Side-chain choices in a nanobody designed against a protein adenylyltransferase

The target is a protein adenylyltransferase with this sequence: MTLNDATNRAAGDYAAGGSDVRQLIEVADRDPHDAASGVFARTVLLAERGWAPTGDLSELQAIHRALFDGVYGDAGLLRTKDVKDHSTQRDAASDSGDESGRDEDPEAFFPAGLIDTGAMNISTELSEKRNLRNLDRDDFTRGLAKIYDELGYLHPFKGGNAMVLRIFASRLAHDAGWDLDWGLVSRQDYKQAKRLAYTGDISGFEKLFAAIQRPANPTRVFLIAGWDQGPAH

The binder starts as this nanobody, numbered sequentially along its chain: QLQLVESGGGLVQAGGSLRLSCTASGSTDYMGWFRQGPGKEREFVAVIFIIRGRTYYVDSVKGRFTISRDNAKNTLYLQMNSLKSEDTAVYYCAAAGVGSDKDFDYWGKGTRVTVSS

Predicted starting complex, target first:
């Protein structure tokens, strides 16, 4: 979300055409404790250079490596431990009048030892659906919501899963004729969609994607990957 | 402490069907089926996430096997259709205990399925 001042100025120089992405990365990497700036710069590099759109786990790993290499030690590596999804729990703030929304057990993500198998199941489904190409708007929206939810539960990395997933979804959509405007997504709408999906109901993601989906623009911008929305975490 | 008891195995002709059951004595995060054929290593067959009901399968059984759960009875099922000789194995019910850092902590003793030609 928030870039340090030097990186913010370097991003401005890059956007104005006064420098290249290598200079942006050099500036962002000066403070190794500011991971957000380092990841931002690498998102810009990824947008410039592209990646192989394989539609499978190797694509997710390549995106993760590109975003986090030189920032975290586990770039491109799958998690080896089971983890729980705490992101769908209600806030415990007892300000405005809420009954007890606590005590829900967080949902487990996919078993770590089976991530390869789970990913293959999902990529086979995507391939059988022809990568969601040649669908009308509504059929694309439903297919994307389903794939997005399935990859979210796969949760293949220790961290950065949401960013990798949004980049993958944006690429899949673009190749199918659609762009996703992640800037229109509020944090609360996203959390609500996840809560509904928690119960097996993907209608929240269907509604979310229907609201942000538009016919593809040949210009790809890194803002579509969701870097400008809310606090980065 | 969680106990898993399988049932429903037996001898069946190729092309036939069987339904396996597994009753759990307590709460689980997810449950699944594994199998071990003669001279082979144990392999994953299917898993169901308990809360959201999401399921995943090994490729060789997709479209033929269905995993499901009756939450009120704490009972896991595996419906096996269009059985083939390569499905011959001991089938194990497995579960992840709440709070575990392992894939599957608890295992049943297995139920034998033999598919004859």
């Amino acid at each position: 979300m928030t870039l340090n001042d030097a990186t913010n100025r370097a991003a401005g120089d890059y956007a104005a055409g006064g420098s290249d992405v290598r200079q942006l990365i050099e500036v962002a990497d000066r403070d190794p404790h500011d991971a957000a700036s380092g990841v931002f710069a690498r998102t810009v590099l990824l947008a410039e250079r592209g990646w192989a759109p394989t539609g499978d786990l190797s694509e997710l790993q390549a995106i993760h490596r590109a975003l986090f290499d030189g920032v975290y030690g586990d770039a491109g590596l799958l998690r080896t431990k089971d983890v729980k999804d705490h992101s769908t729990q209600r806030d415990a703030a007892s300000d405005s009048g809420d009954e007890s929304g606590r005590d829900e057990d967080p949902e487990a993500f996919f078993p770590a030892g089976l991530i390869d198998t789970g990913a293959m199941n999902i990529s086979t489904e995507l391939s059988e659906k022809r990568n969601l190409r040649n669908l009308d708007r509504d059929d694309f929206t439903r297919g994307l919501a389903k794939i997005y939810d399935e990859l979210g539960y796969l949760h293949p990395f220790k961290g950065g899963n949401a960013m990798v997933l949004r980049i993958f979804a944006s690429r899949l959509a673009h190749d199918a004729g659609w762009d996703l405007d992640w800037g229109l997504v509020s944090r609360q709408d996203y959390k609500q969609a996840k809560r509904l999906a928690y119960t097996g109901d993907i209608s929240g993601f269907e509604k979310l994607f229907a609201a942000i989906q538009r016919p593809a623009n040949p210009t790809r911008v890194f803002l579509i990957a969701g870097w400008d929305q809310g606090p980065a975490h | 402490q969680l106990q898993l008891v399988e049932s429903g195995g037996g001898l069946v002709q190729a092309g036939g069907s069987l339904r396996l059951s597994c009753t759990a004595s307590g709460s689980t995060d997810y449950m699944g089926w594994f199998r071990q054929g003669p001279g082979k290593e144990r392999e994953f067959v299917a898993v169901i996430f308990i809360i959201r009901g999401r399921t995943y399968y090994v490729d060789s059984v997709k479209g033929r096997f269905t995993i499901s759960r009756d939450n009120a009875k704490n009972t896991l099922y595996l419906q096996m259709n269009s059985l083939k000789s390569e499905d011959t194995a001991v089938y194990y019910c497995a579960a992840a205990g709440v709070g575990s850092d392992k894939d599957f902590d608890y295992w049943g003793k297995g139920t034998r399925v033999t598919v004859s030609s």

All structures and binding effects described here are computed predictions that only experiments could confirm.

The first trial is Y30V. The binder's Y30 hydrogen-bonds to target D82 and rests against target P111. Predicted affinity decreases, so the starting design remains the incumbent, the best design so far. The variant cannot be placed reliably on the target, but valine presumably lacks the reach and the hydroxyl group to replace tyrosine here.

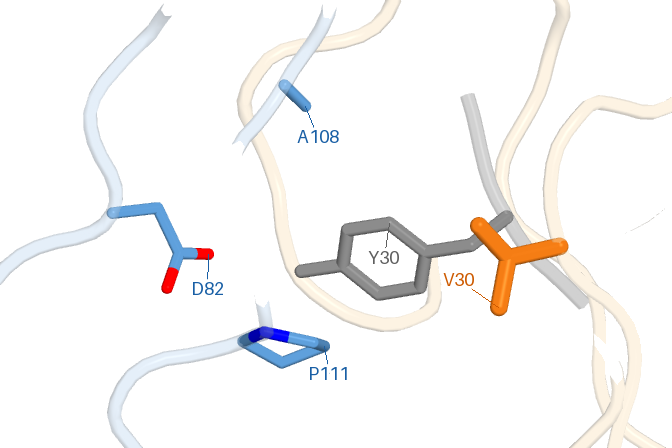
Y30V near target D82, A108 and P111, with the old side chain in gray, the new one in orange and target residues in blue. Only one of the repeated predictions is pictured each time, with dashes for its possible hydrogen bonds; the text follows the consensus of the predictions, so the two can differ.

D103E lengthens a binder aspartate that hydrogen-bonds to the backbone of target G113 and lies near the like charge of target D82. The mutation is expected to enhance affinity and joins the incumbent. E103 is still near D82, but now makes a backbone hydrogen bond with it, packs against target P111 and bonds to the backbone of target A112 and G113. The gain may come from these contacts or from relieving an awkward placement of the shorter acid.

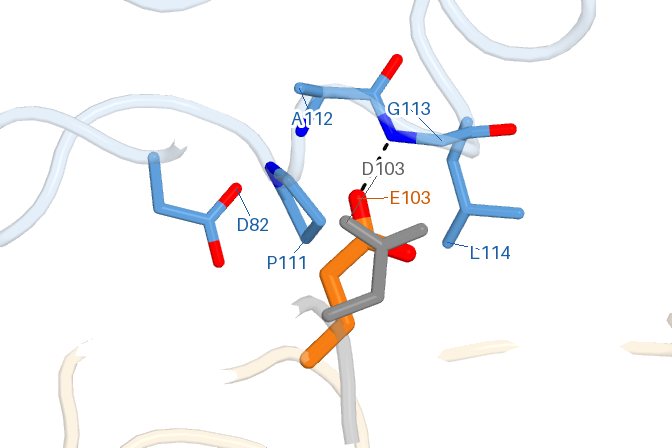
D103E with target D82, P111, A112, G113 and L114.

G53K adds a long, positive side chain where the binder's glycine has no lasting contact with the target. Predicted affinity increases, and the mutation is kept. K53 only grazes target T199, while binder R54 comes near the like charge of target K146, so the contacts do not explain the gain.

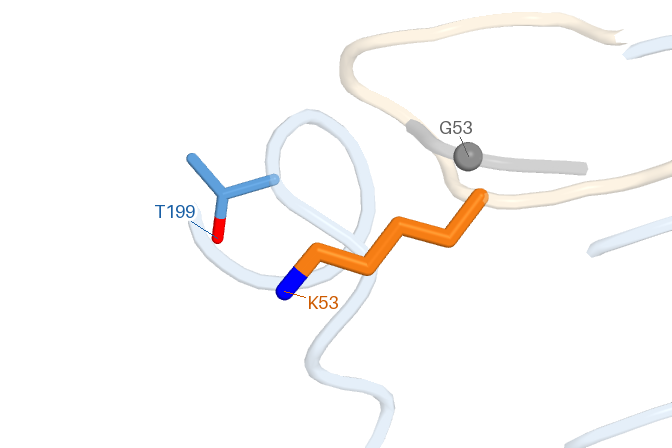
G53K beside target T199.

The binder's F49 lies against target F110, P111 and Y153, and F49L exchanges its ring for a smaller, branched group. This is expected to reduce affinity, and the incumbent stands. L49 touches only Y153, although binder I51 gains packing against target T199 and binder R54 against target E150. Those additions apparently cannot offset losing hold of the loop at F110 and P111.

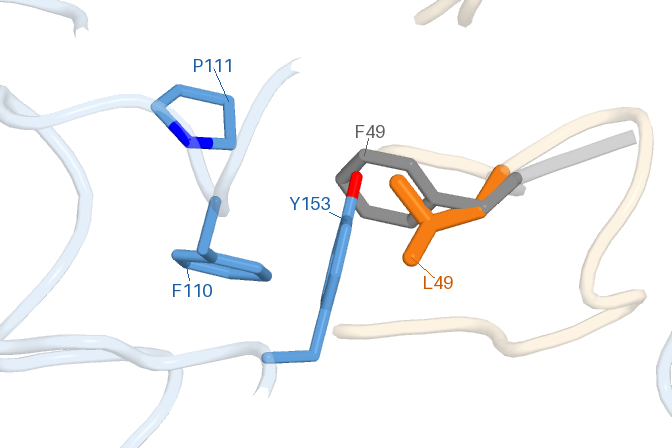
F49L with target F110, P111 and Y153.

S100Q enlarges a binder serine that just brushes target K84. Predicted affinity is essentially unchanged, so serine stays. The glutamine finds no stable partner, and binder E103 stops packing against target D82. Neither of the lost contacts seems to contribute much.

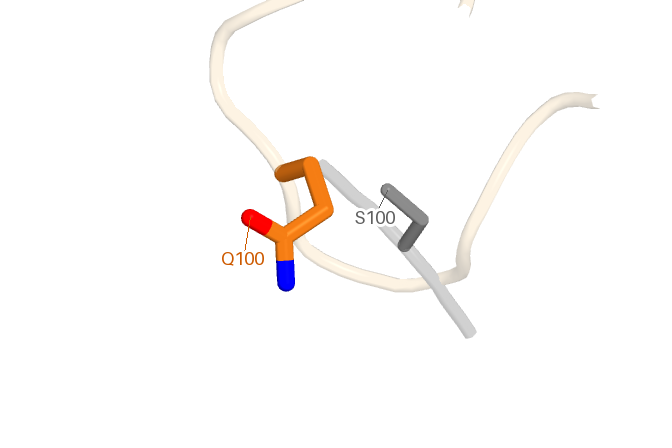
S100Q, with the old binder superimposed on the new pose.

Y56V removes a binder ring that meets target F110 in a loop and target G118 and N121 in a helix. Predicted affinity holds about level, and the incumbent keeps its tyrosine. V56 retains F110 and N121 and touches target T117 in place of G118. Nearby, binder R54 moves away from target K146 and trades its salt bridge with target E150 for packing and a hydrogen bond to that residue's backbone. A compact hydrophobic side chain appears able to fill this site adequately.

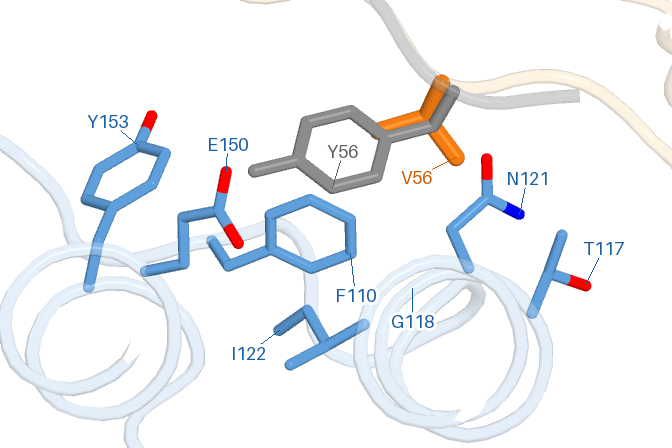
Y56V among target F110, T117, G118, N121 and E150.

E103G strips the side chain from the binder glutamate that contacts target D82, P111, A112 and G113. Little change in affinity is expected, and E103 is retained. Glycine preserves only the backbone hydrogen bond to D82, giving up the other contacts along with the charge repulsion. These effects may cancel, which suggests that the earlier gain owes as much to removing aspartate as to adding glutamate.

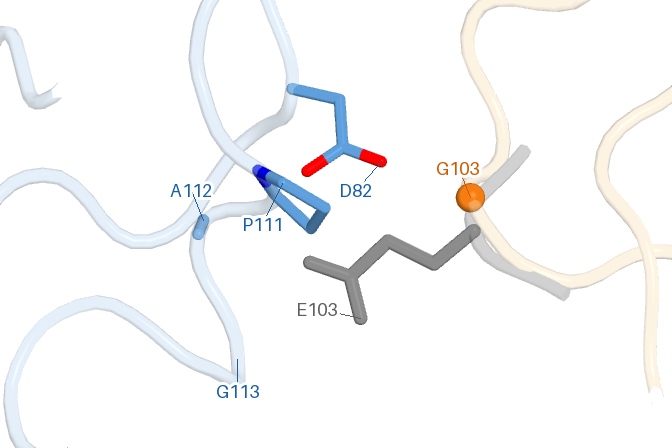
E103G with target D82, P111, A112 and G113.

Y56N puts a small amide where the binder's tyrosine packs against target F110, G118 and N121. Predicted affinity decreases sharply, leaving the incumbent in place. No dependable bound structure emerges, so the new contacts are unknown. Since the similarly sized valine is tolerated, the likely problem is asparagine's polarity, which is costly to bury against a ring such as F110.

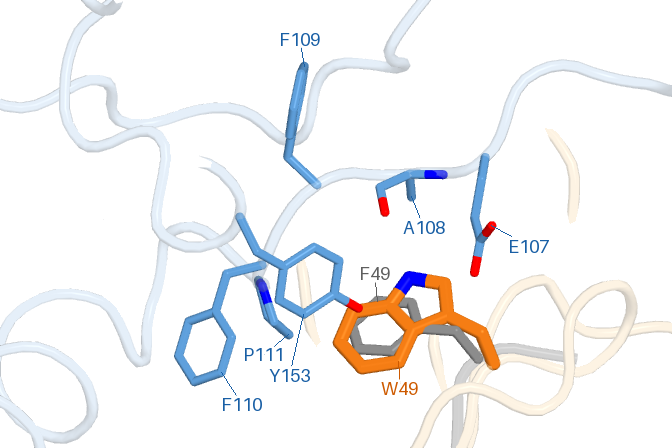
Y56N near target F110, G118, N121 and I122.

I51R gives a positive charge to a binder position whose isoleucine leans on target Y198. The mutation is expected to enhance affinity and is carried forward. R51 leaves Y198 and forms a salt bridge with target E107. Arginine's length probably lets it reach this acidic loop residue, a pairing that seems to be worth more than the hydrophobic contact it replaces.

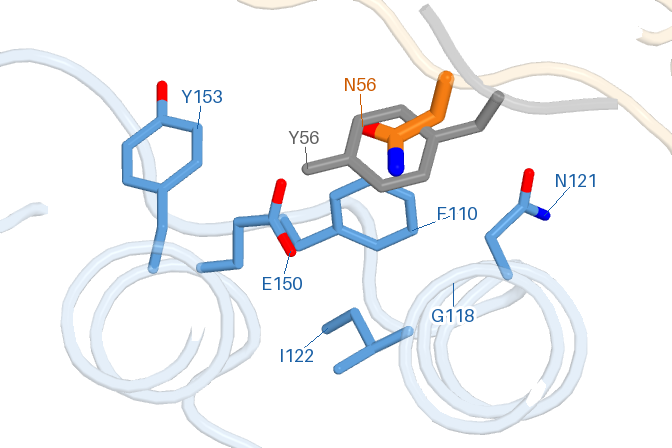
Y56N near target F110, G118, N121 and I122.



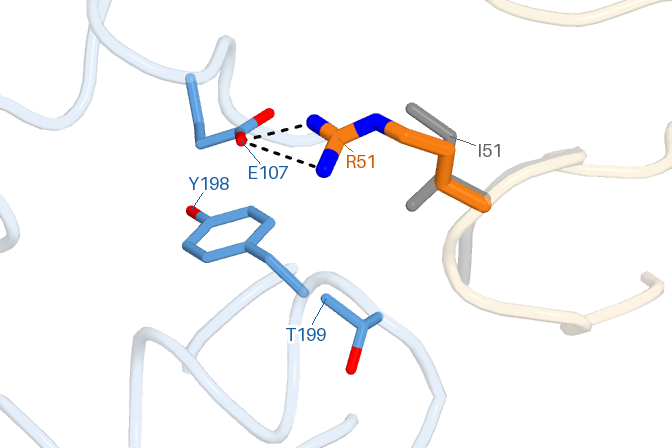
I51R with target E107, Y198 and T199.

D101T neutralizes a binder aspartate that makes only glancing contact with target D82. Predicted affinity stays about the same, and the mutation is not adopted. T101 packs against target K84, apparently exchanging one minor contact for another.

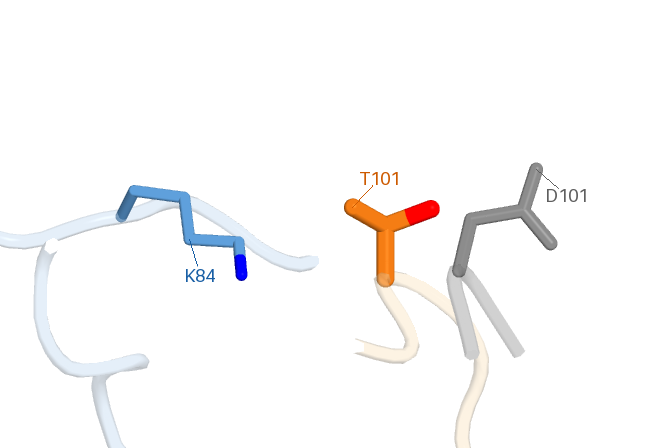
D101T beside target K84.

The binder's R52 forms a salt bridge with target D149 and lies against target Y153 and Y198, all in helices. R52L replaces it with a purely hydrophobic residue. The change is expected to reduce affinity greatly, so arginine stays. L52 still touches both tyrosines but cannot pair with D149, which points to the salt bridge as the main contribution of this position.

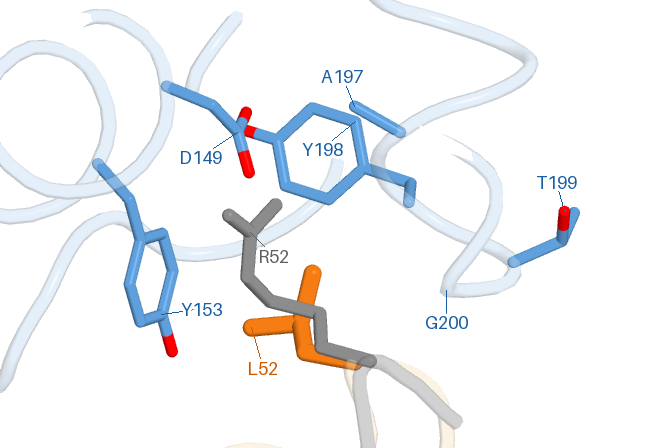
R52L with target D149, Y153 and Y198.

Y56W enlarges the binder ring that sits against target F110, G118 and N121. Predicted affinity decreases steeply, and the incumbent is unchanged. Tryptophan keeps those partners and adds target I122, so lost contacts are not the explanation. Its bulk may fit poorly between the loop and the helix, in a space that accepts tyrosine or valine.

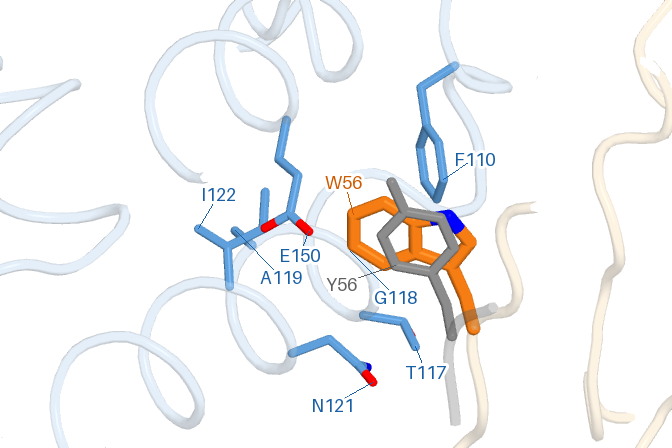
Y56W among target F110, G118, N121 and I122.

F49L is tried again, now in an incumbent carrying R51, with binder F49 still against target F110, P111 and Y153. This time predicted affinity decreases by a large margin, and phenylalanine is retained. Leucine again reaches only Y153. The extra packing seen earlier at binder positions 51 and 54 does not appear, which may account for the heavier penalty.

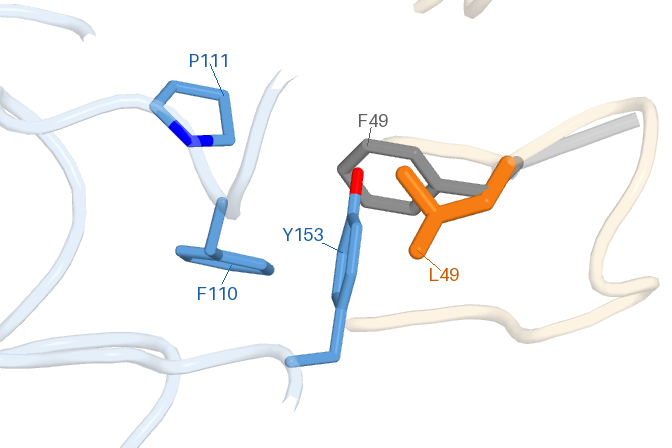
F49L in the binder carrying R51, with target F110, P111 and Y153.

A96R introduces a long, basic side chain at a binder alanine that has no persistent target contact. Predicted affinity increases, and the variant becomes the incumbent. R96 lies near the like charge of target K84, which does not explain an improvement. Binder D101 forms a salt bridge with K84 in this design, so an indirect effect on neighboring residues is possible.

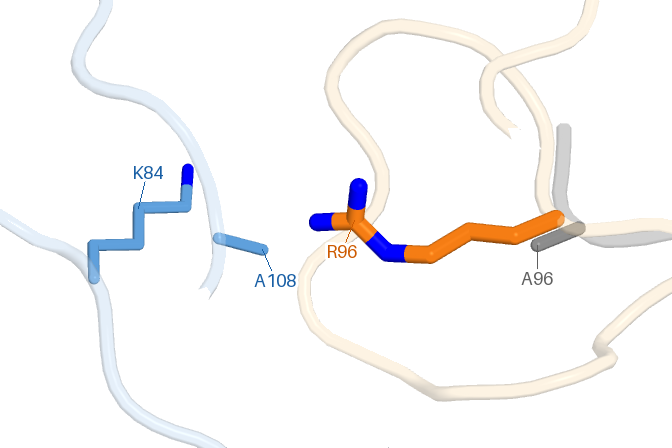
A96R near target K84 and A108.

The best design overall carries I51R/G53K/A96R/D103E and has a much higher predicted affinity than the start, with a confidently modelled interface. Its sequence is: QLQLVESGGGLVQAGGSLRLSCTASGSTDYMGWFRQGPGKEREFVAVIFIRRKRTYYVDSVKGRFTISRDNAKNTLYLQMNSLKSEDTAVYYCAARGVGSDKEFDYWGKGTRVTVSS

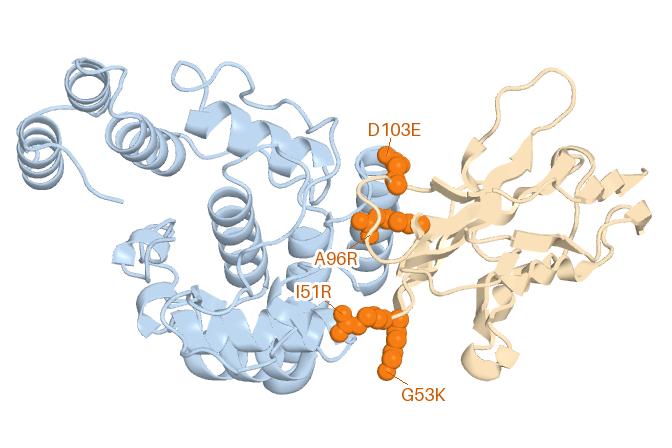
The final complex, with the target in pale blue, the binder in pale orange and the side chains that differ from the start as orange spheres.

The predictions favor a binder that covers the target's loop at F110 and P111 with well-fitted hydrophobic side chains. Binder position 49 does best with phenylalanine, as both leucine and tryptophan reduce predicted affinity. Position 30 prefers tyrosine to valine, and position 56 accepts tyrosine or valine but neither polar asparagine nor bulky tryptophan. Binder F44 and F104 cover target L114, and binder Y57 makes a backbone hydrogen bond to target N121, although no trial tests these positions.

Around this core, the predictions favor arginines that reach the target's acids: binder R52 to target D149, binder R51 to target E107 and the untested binder R54 to target D149 and E150. Binder K53 and R96 also help, for less clear reasons. Binder position 103 does better with glutamate or glycine than with aspartate, while positions 100 and 101 tolerate the changes tried. The changes to avoid are removing the charge at 52, resizing the side chain at 49, shortening it at 30, and placing a small polar or oversized residue at 56, even when the replacement touches more of the target.